The surface of staphopain B covered by this binder runs from the enzyme's active-site cleft, past a largely hydrophobic pocket, to a neighbouring patch of aromatic and acidic side chains. The target is a cysteine protease from Staphylococcus aureus. The binder, an 83-residue helical miniprotein, laid its C-terminal tail along the cleft and rested its second and third helices alongside. All structures and binding effects described here came from computation rather than experiment.

Target sequence: DQVQYENTLKNFKIREQQFDNSWCAGFSMAALLNATKNTDTYNAHDIMRTLYPEVSEQDLPNCATFPNQMIEYGKSQGRDIHYQEGVPSYNQVDQLTKDNVGIMILAQSVSQNPNDPHLGHALAVVGNAKINDQEKLIYWNPWDTELSIQDADSSLLHLSFNRDYNWYGSMIGY

Starting binder, the first parent sequence: MSEEEREEEKEVERAEKEIGEILQEIGELLGLTQEEVEAIKDVMIVIANGRAAYLRVVVKSLRIILEDAKAGKATEKSLILFQ

The predicted affinity conferred by S61L/I80N roughly equalled that of the parent sequence. On helix 3, Leu61 reached target Tyr52 and Gln69 in addition to Phe66. In the tail, Asn80 traded the broad packing of isoleucine for a hydrogen bond to target Tyr168. Here, as after any tie or loss, the parent sequence was kept.

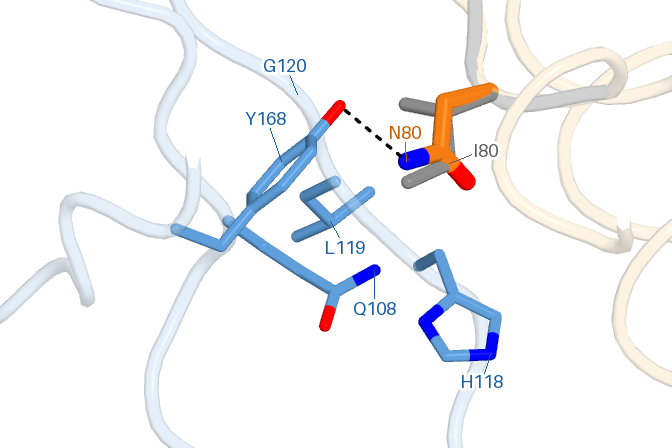
I80N near target Gln108, His118 and Tyr168, with the old side chain gray, the new one orange and target residues blue. Each close-up shows one of several predicted models, with close polar atoms joined by dashes; only those that persist from model to model count as bonds in the text.

When L81I/Q83S was introduced, predicted binding declined slightly. Both positions kept their backbone hydrogen bonds, but Ile81 lost contact with target Ala64, and the shorter Ser83 with target Leu119. Either loss may have loosened the tail.

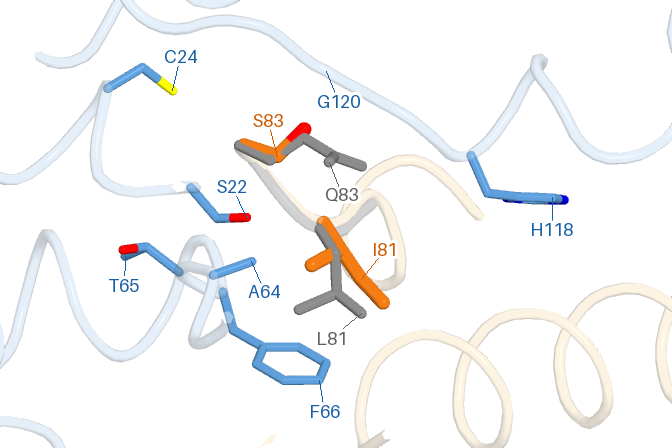
L81I and Q83S near target Ser22, Ala64, Phe66 and Gly120.

With E36A/E38Q/I80V, the modelled binder appeared to bind about as tightly. Neither glutamate on helix 2 had a steady partner on the target, and the smaller Val80 still lay against target His118 and Leu119.

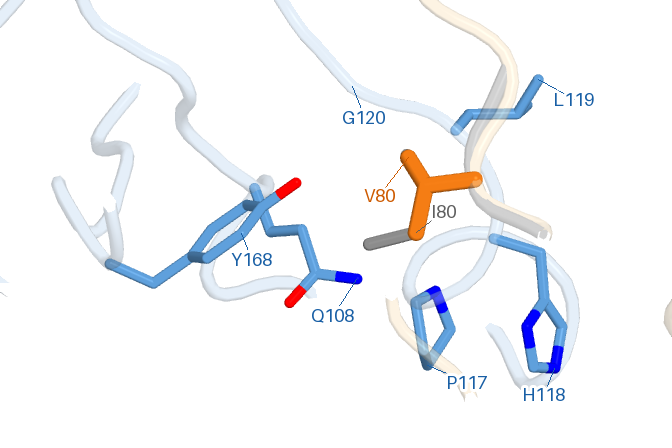
I80V near target His118, Leu119 and Tyr168.

Q83D left predicted affinity essentially unchanged. Like glutamine, Asp83 rested on target Ser22 and Leu119. Its hydrogen bonds to target Gln18 and Gly120 came from the backbone, which probably explains the tolerance.

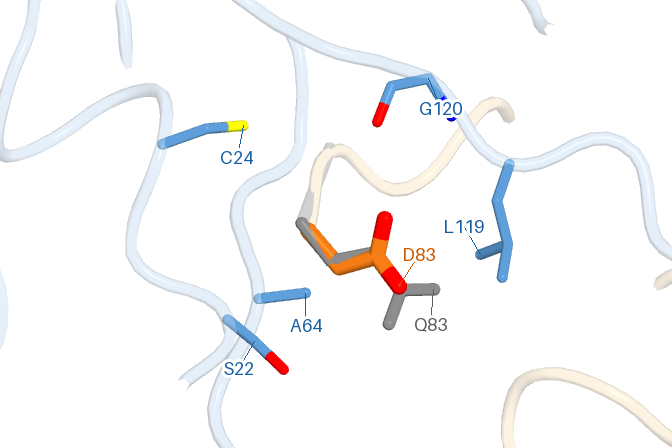
Q83D near target Ser22, Leu119 and Gly120.

E38Q/I80V was worth a look because it hardly moved predicted binding. Binder residue 38 remained away from the interface, while Val80 in this mutant only grazed the target, suggesting that close packing there was dispensable.

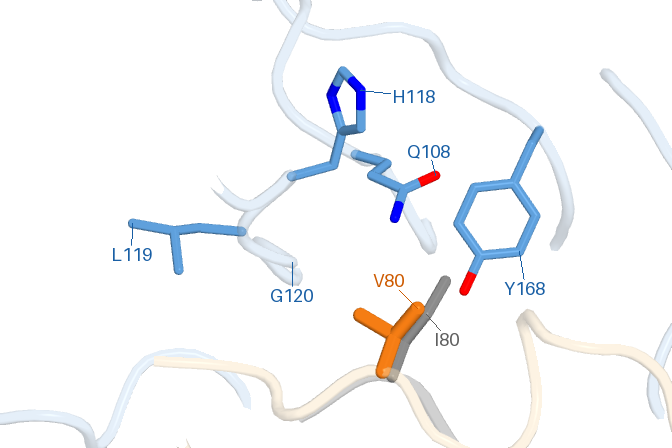
I80V near target Gln108, His118 and Gly120.

The computed affinity of I47Y/F82Q/Q83Y trailed far behind that of the parent sequence. Binder Phe82 had filled the pocket lined by target Pro67, Met70, Leu106, Ala122 and Tyr168. Gln82 formed new hydrogen bonds but stopped packing against Pro67, Ala122 and Tyr168, while both new tyrosines settled on target Ser22 and Ala64. Losing the ring was a plausible cause, though the tyrosines could also have contributed.

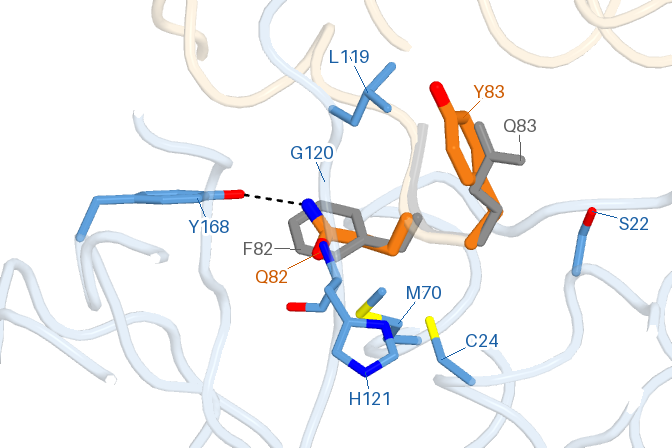
F82Q and Q83Y near target Ser22, Met70, His121 and Tyr168.

When L79M was introduced, predicted binding declined. Leucine and methionine both merely brushed target Phe66 and His118, so direct contacts explained little. Binder Ile65 lost its contact with target Phe66, perhaps reflecting an indirect shift.

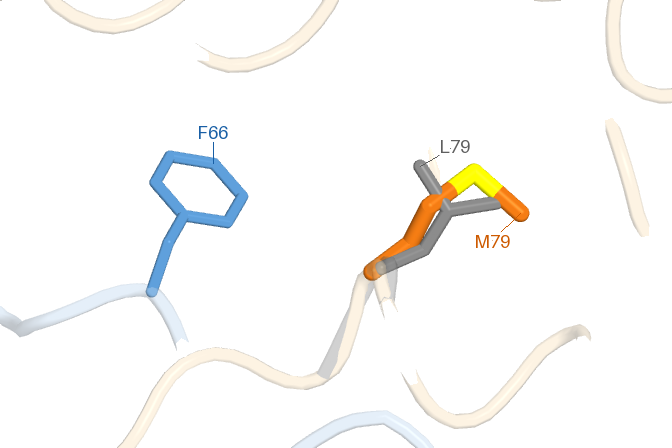
L79M near target Phe66.

With I40N/I65S/F82K, the binder was predicted to bind far less tightly. The original hydrophobic residues had met target His118, Phe66 and the pocket, respectively, whereas the mutant could not be placed reliably on the target. Burying a charged lysine is generally costly, but the three effects could not be separated.

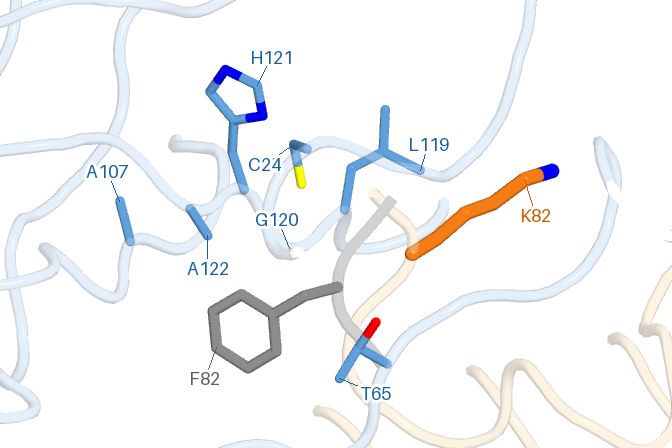
F82K near target Thr65, His121 and Ala122.

I80Q kept computed affinity about the same. Gln80 hydrogen-bonded to target Gln108 and the backbone of target His118, where isoleucine had made nonpolar contacts. This site apparently accepted either kind of chemistry.

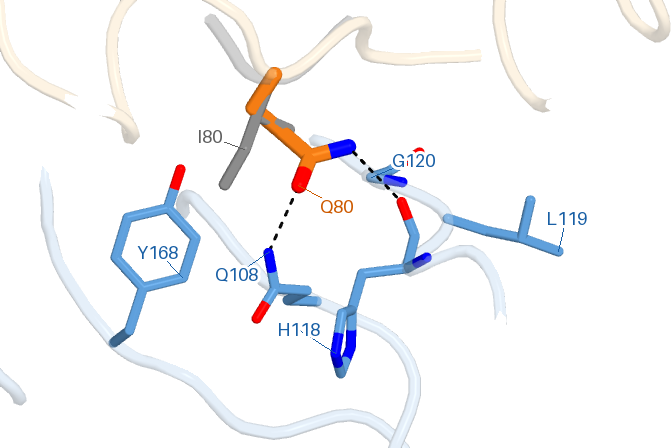
I80Q near target Gln108, His118 and Gly120.

V57M/I64T deserved a look because it scarcely shifted predicted binding. The longer Met57 still met target Tyr52, and the more polar Thr64 still met target Asn68, so both helix 3 positions kept their partners.

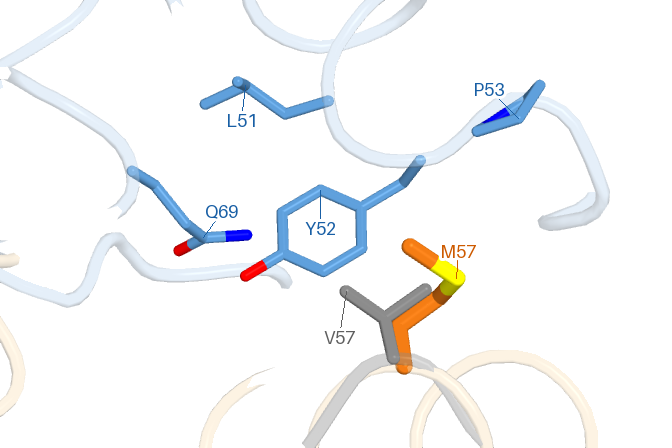
V57M near target Leu51, Tyr52 and Gln69.

The predicted affinity conferred by E76L trailed that of the parent sequence. Binder Glu76 had hydrogen-bonded to target His118, whereas leucine could only lean against the ring. A polar partner probably suited this histidine better than hydrocarbon did at this position.

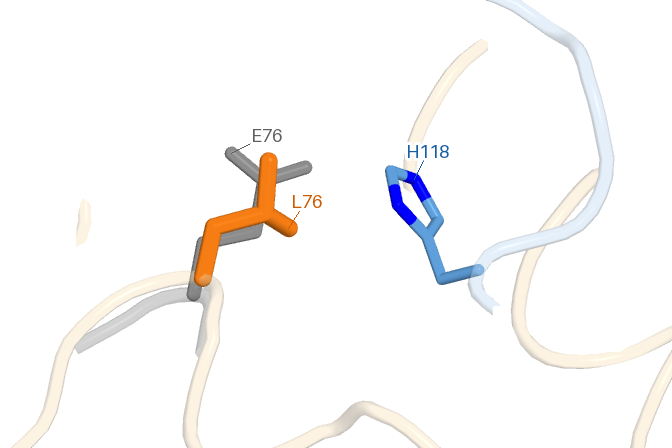
E76L near target His118.

When L79Q was introduced, modelled binding declined. Gln79 barely reached target Phe66, and binder Ile40, Val43 and Ile80 lost contacts with target His118 or Leu119. The same losses occurred in neutral mutants, however, so they were an insufficient explanation. Since methionine also fared worse, Leu79 may have helped to position the tail.

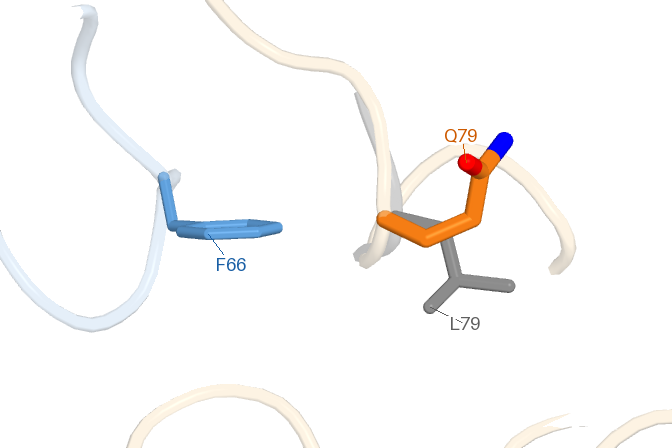
L79Q near target Phe66.

With I80V alone, the modelled binder appeared to hold the target about as tightly. Valine retained target Leu119 but gave up Gln108, His118 and Tyr168. A residue can evidently touch many neighbours without its identity mattering much.

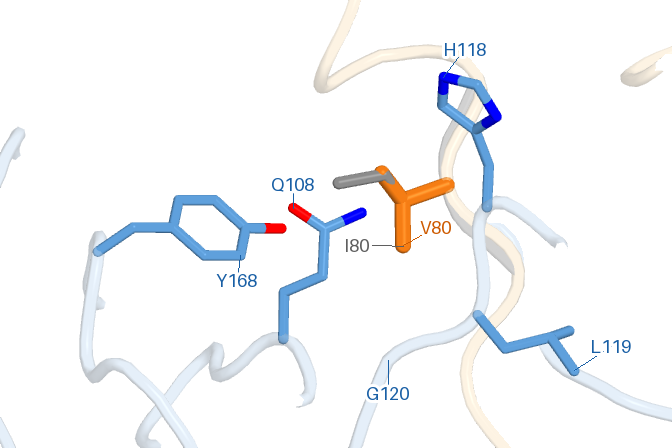
I80V near target Gln108, Leu119 and Tyr168.

F82H raised predicted affinity slightly. Histidine kept most of the pocket contacts, including target Pro67, Met70 and Leu106, and added hydrogen bonds to target Tyr168 and the Thr65 backbone. Its flat ring probably filled the space while satisfying nearby polar groups. This mutant became the parent sequence.

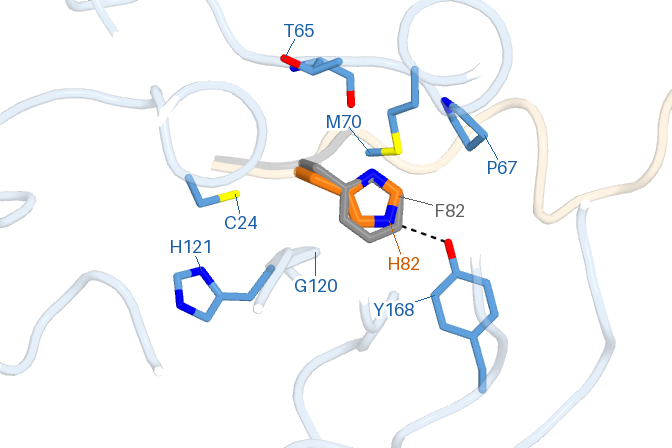
F82H near target Thr65, Pro67, Met70 and Tyr168.

S78D was of interest because it left predicted binding about level. Serine and aspartate alike only skimmed target Phe66 and Pro67, so the added charge presumably had little to act on. The replacement was not kept at this step.

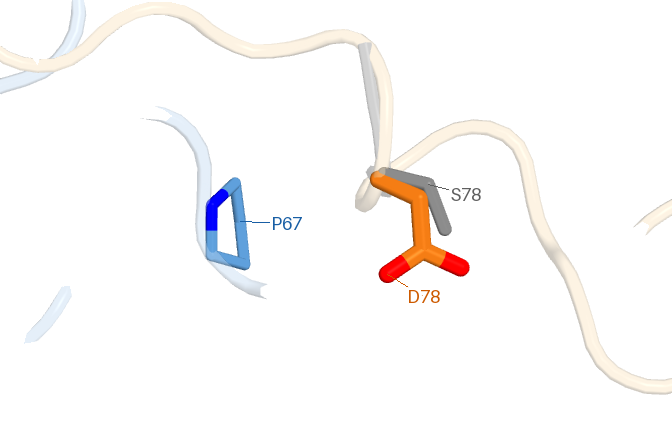
S78D near target Pro67.

The predicted affinity conferred by V58I/S78D/H82F exceeded that of the parent sequence. Binder Val58 had no steady contact in that parent, whereas the larger Ile58 reached target Phe66. Phe82 gave up the histidine's side-chain hydrogen bonds and regained packing with target Ala122 and Tyr168, while Asp78 stayed peripheral. Better coverage of Phe66 would fit the gain, but V58I was never tested alone. All three replacements were carried forward.

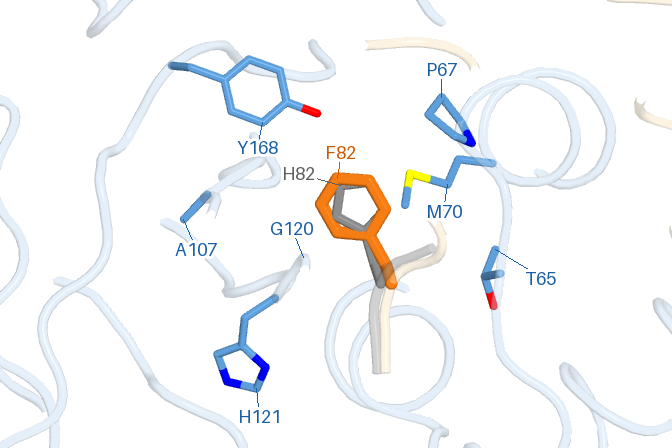
H82F near target Pro67, Met70 and Tyr168.

When A15L/G27A/V57T was introduced into this new parent sequence, computed binding held steady. Binder residues 15 and 27 lay on helix 1, without steady target contacts. Thr57, similar in shape to valine, preserved the contact with target Tyr52.

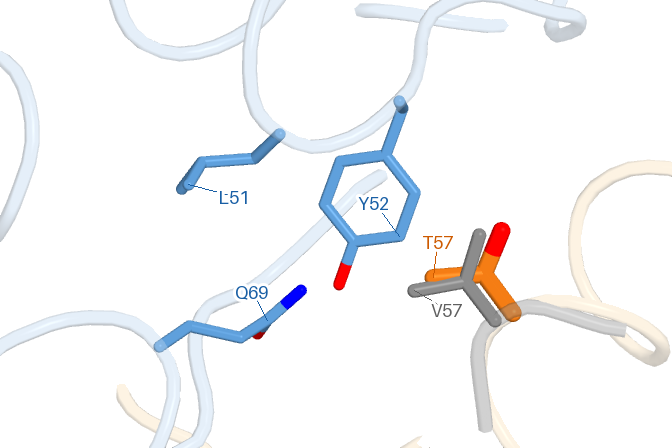
V57T near target Leu51, Tyr52 and Gln69.

With I47M/S61N, the binder was predicted to bind more tightly. Asn61 kept the serine's contact with target Phe66 and its hydrogen bond to Asn68, and added packing against target Asn68 and Gln69. Met47, on helix 2, lightly touched target Ser22 and Ala64 as well as Asn62, which isoleucine had grazed. Neither replacement was isolated, and both entered the parent sequence.

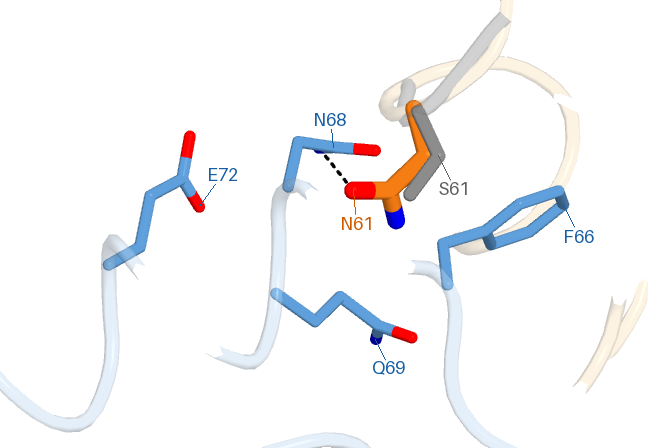
S61N near target Phe66, Asn68 and Gln69.

M47A/R51N/N61S left predicted affinity about unchanged, and the parent sequence was retained. Ala47 remained marginal, and Asn51, in a binder loop, exchanged a salt bridge with target Asp59 for a hydrogen bond. Ser61 lost the extra packing but still hydrogen-bonded to target Asn68. This tie cautioned against crediting the preceding gain to Asn61 alone.

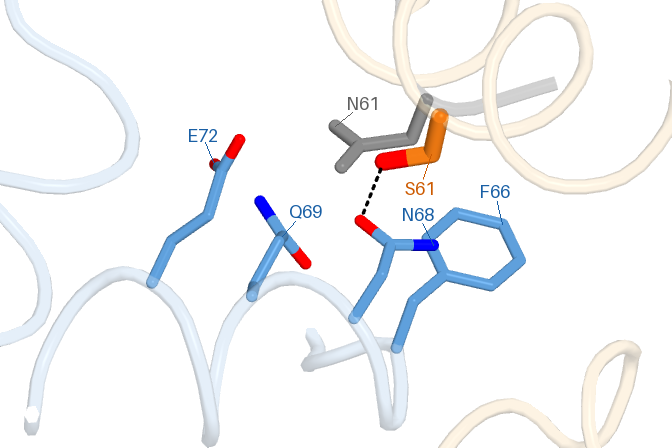
N61S near target Phe66, Asn68 and Gln69.

The best design overall was the starting binder with I47M/V58I/S61N/S78D, and its predicted binding was far better than that of the start.

Final sequence: MSEEEREEEKEVERAEKEIGEILQEIGELLGLTQEEVEAIKDVMIVMANGRAAYLRVIVKNLRIILEDAKAGKATEKDLILFQ

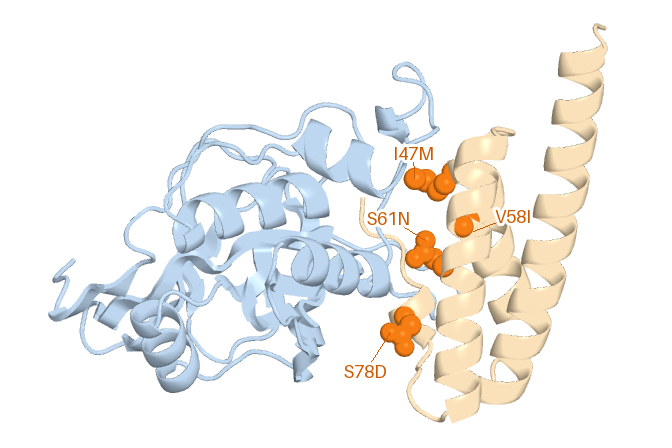
The final complex, with the target pale blue, the binder pale orange and the side chains that differ from the start as orange spheres.

Taken together, the predictions favored a tail whose backbone, at binder residues 81 to 83, hydrogen-bonded along the cleft to target Gln18, Thr65, His118 and Gly120. They favored a flat ring at position 82, phenylalanine or histidine, to occupy the pocket. Leucine was preferred at 79 despite its sparse contacts, and glutamate over leucine at 76, although its hydrogen bond was absent from the final model.

Beside the cleft, the favored design surrounded target Phe66 with hydrophobic Met44, Ile58, Ile65 and Leu81, and paired Met47 with a polar Asn61 facing target Asn68. Binder Tyr54 and Val57 covered target Tyr52, while binder Arg51 and Arg56 met target Asp59 and Glu54. Binder positions 57, 78 and 80 tolerated varied chemistry, and 83 accepted aspartate. The predictions argued against replacing Leu79 or making position 76 hydrophobic, and most strongly against combinations that exchanged the ring at 82 for a flexible polar or charged side chain.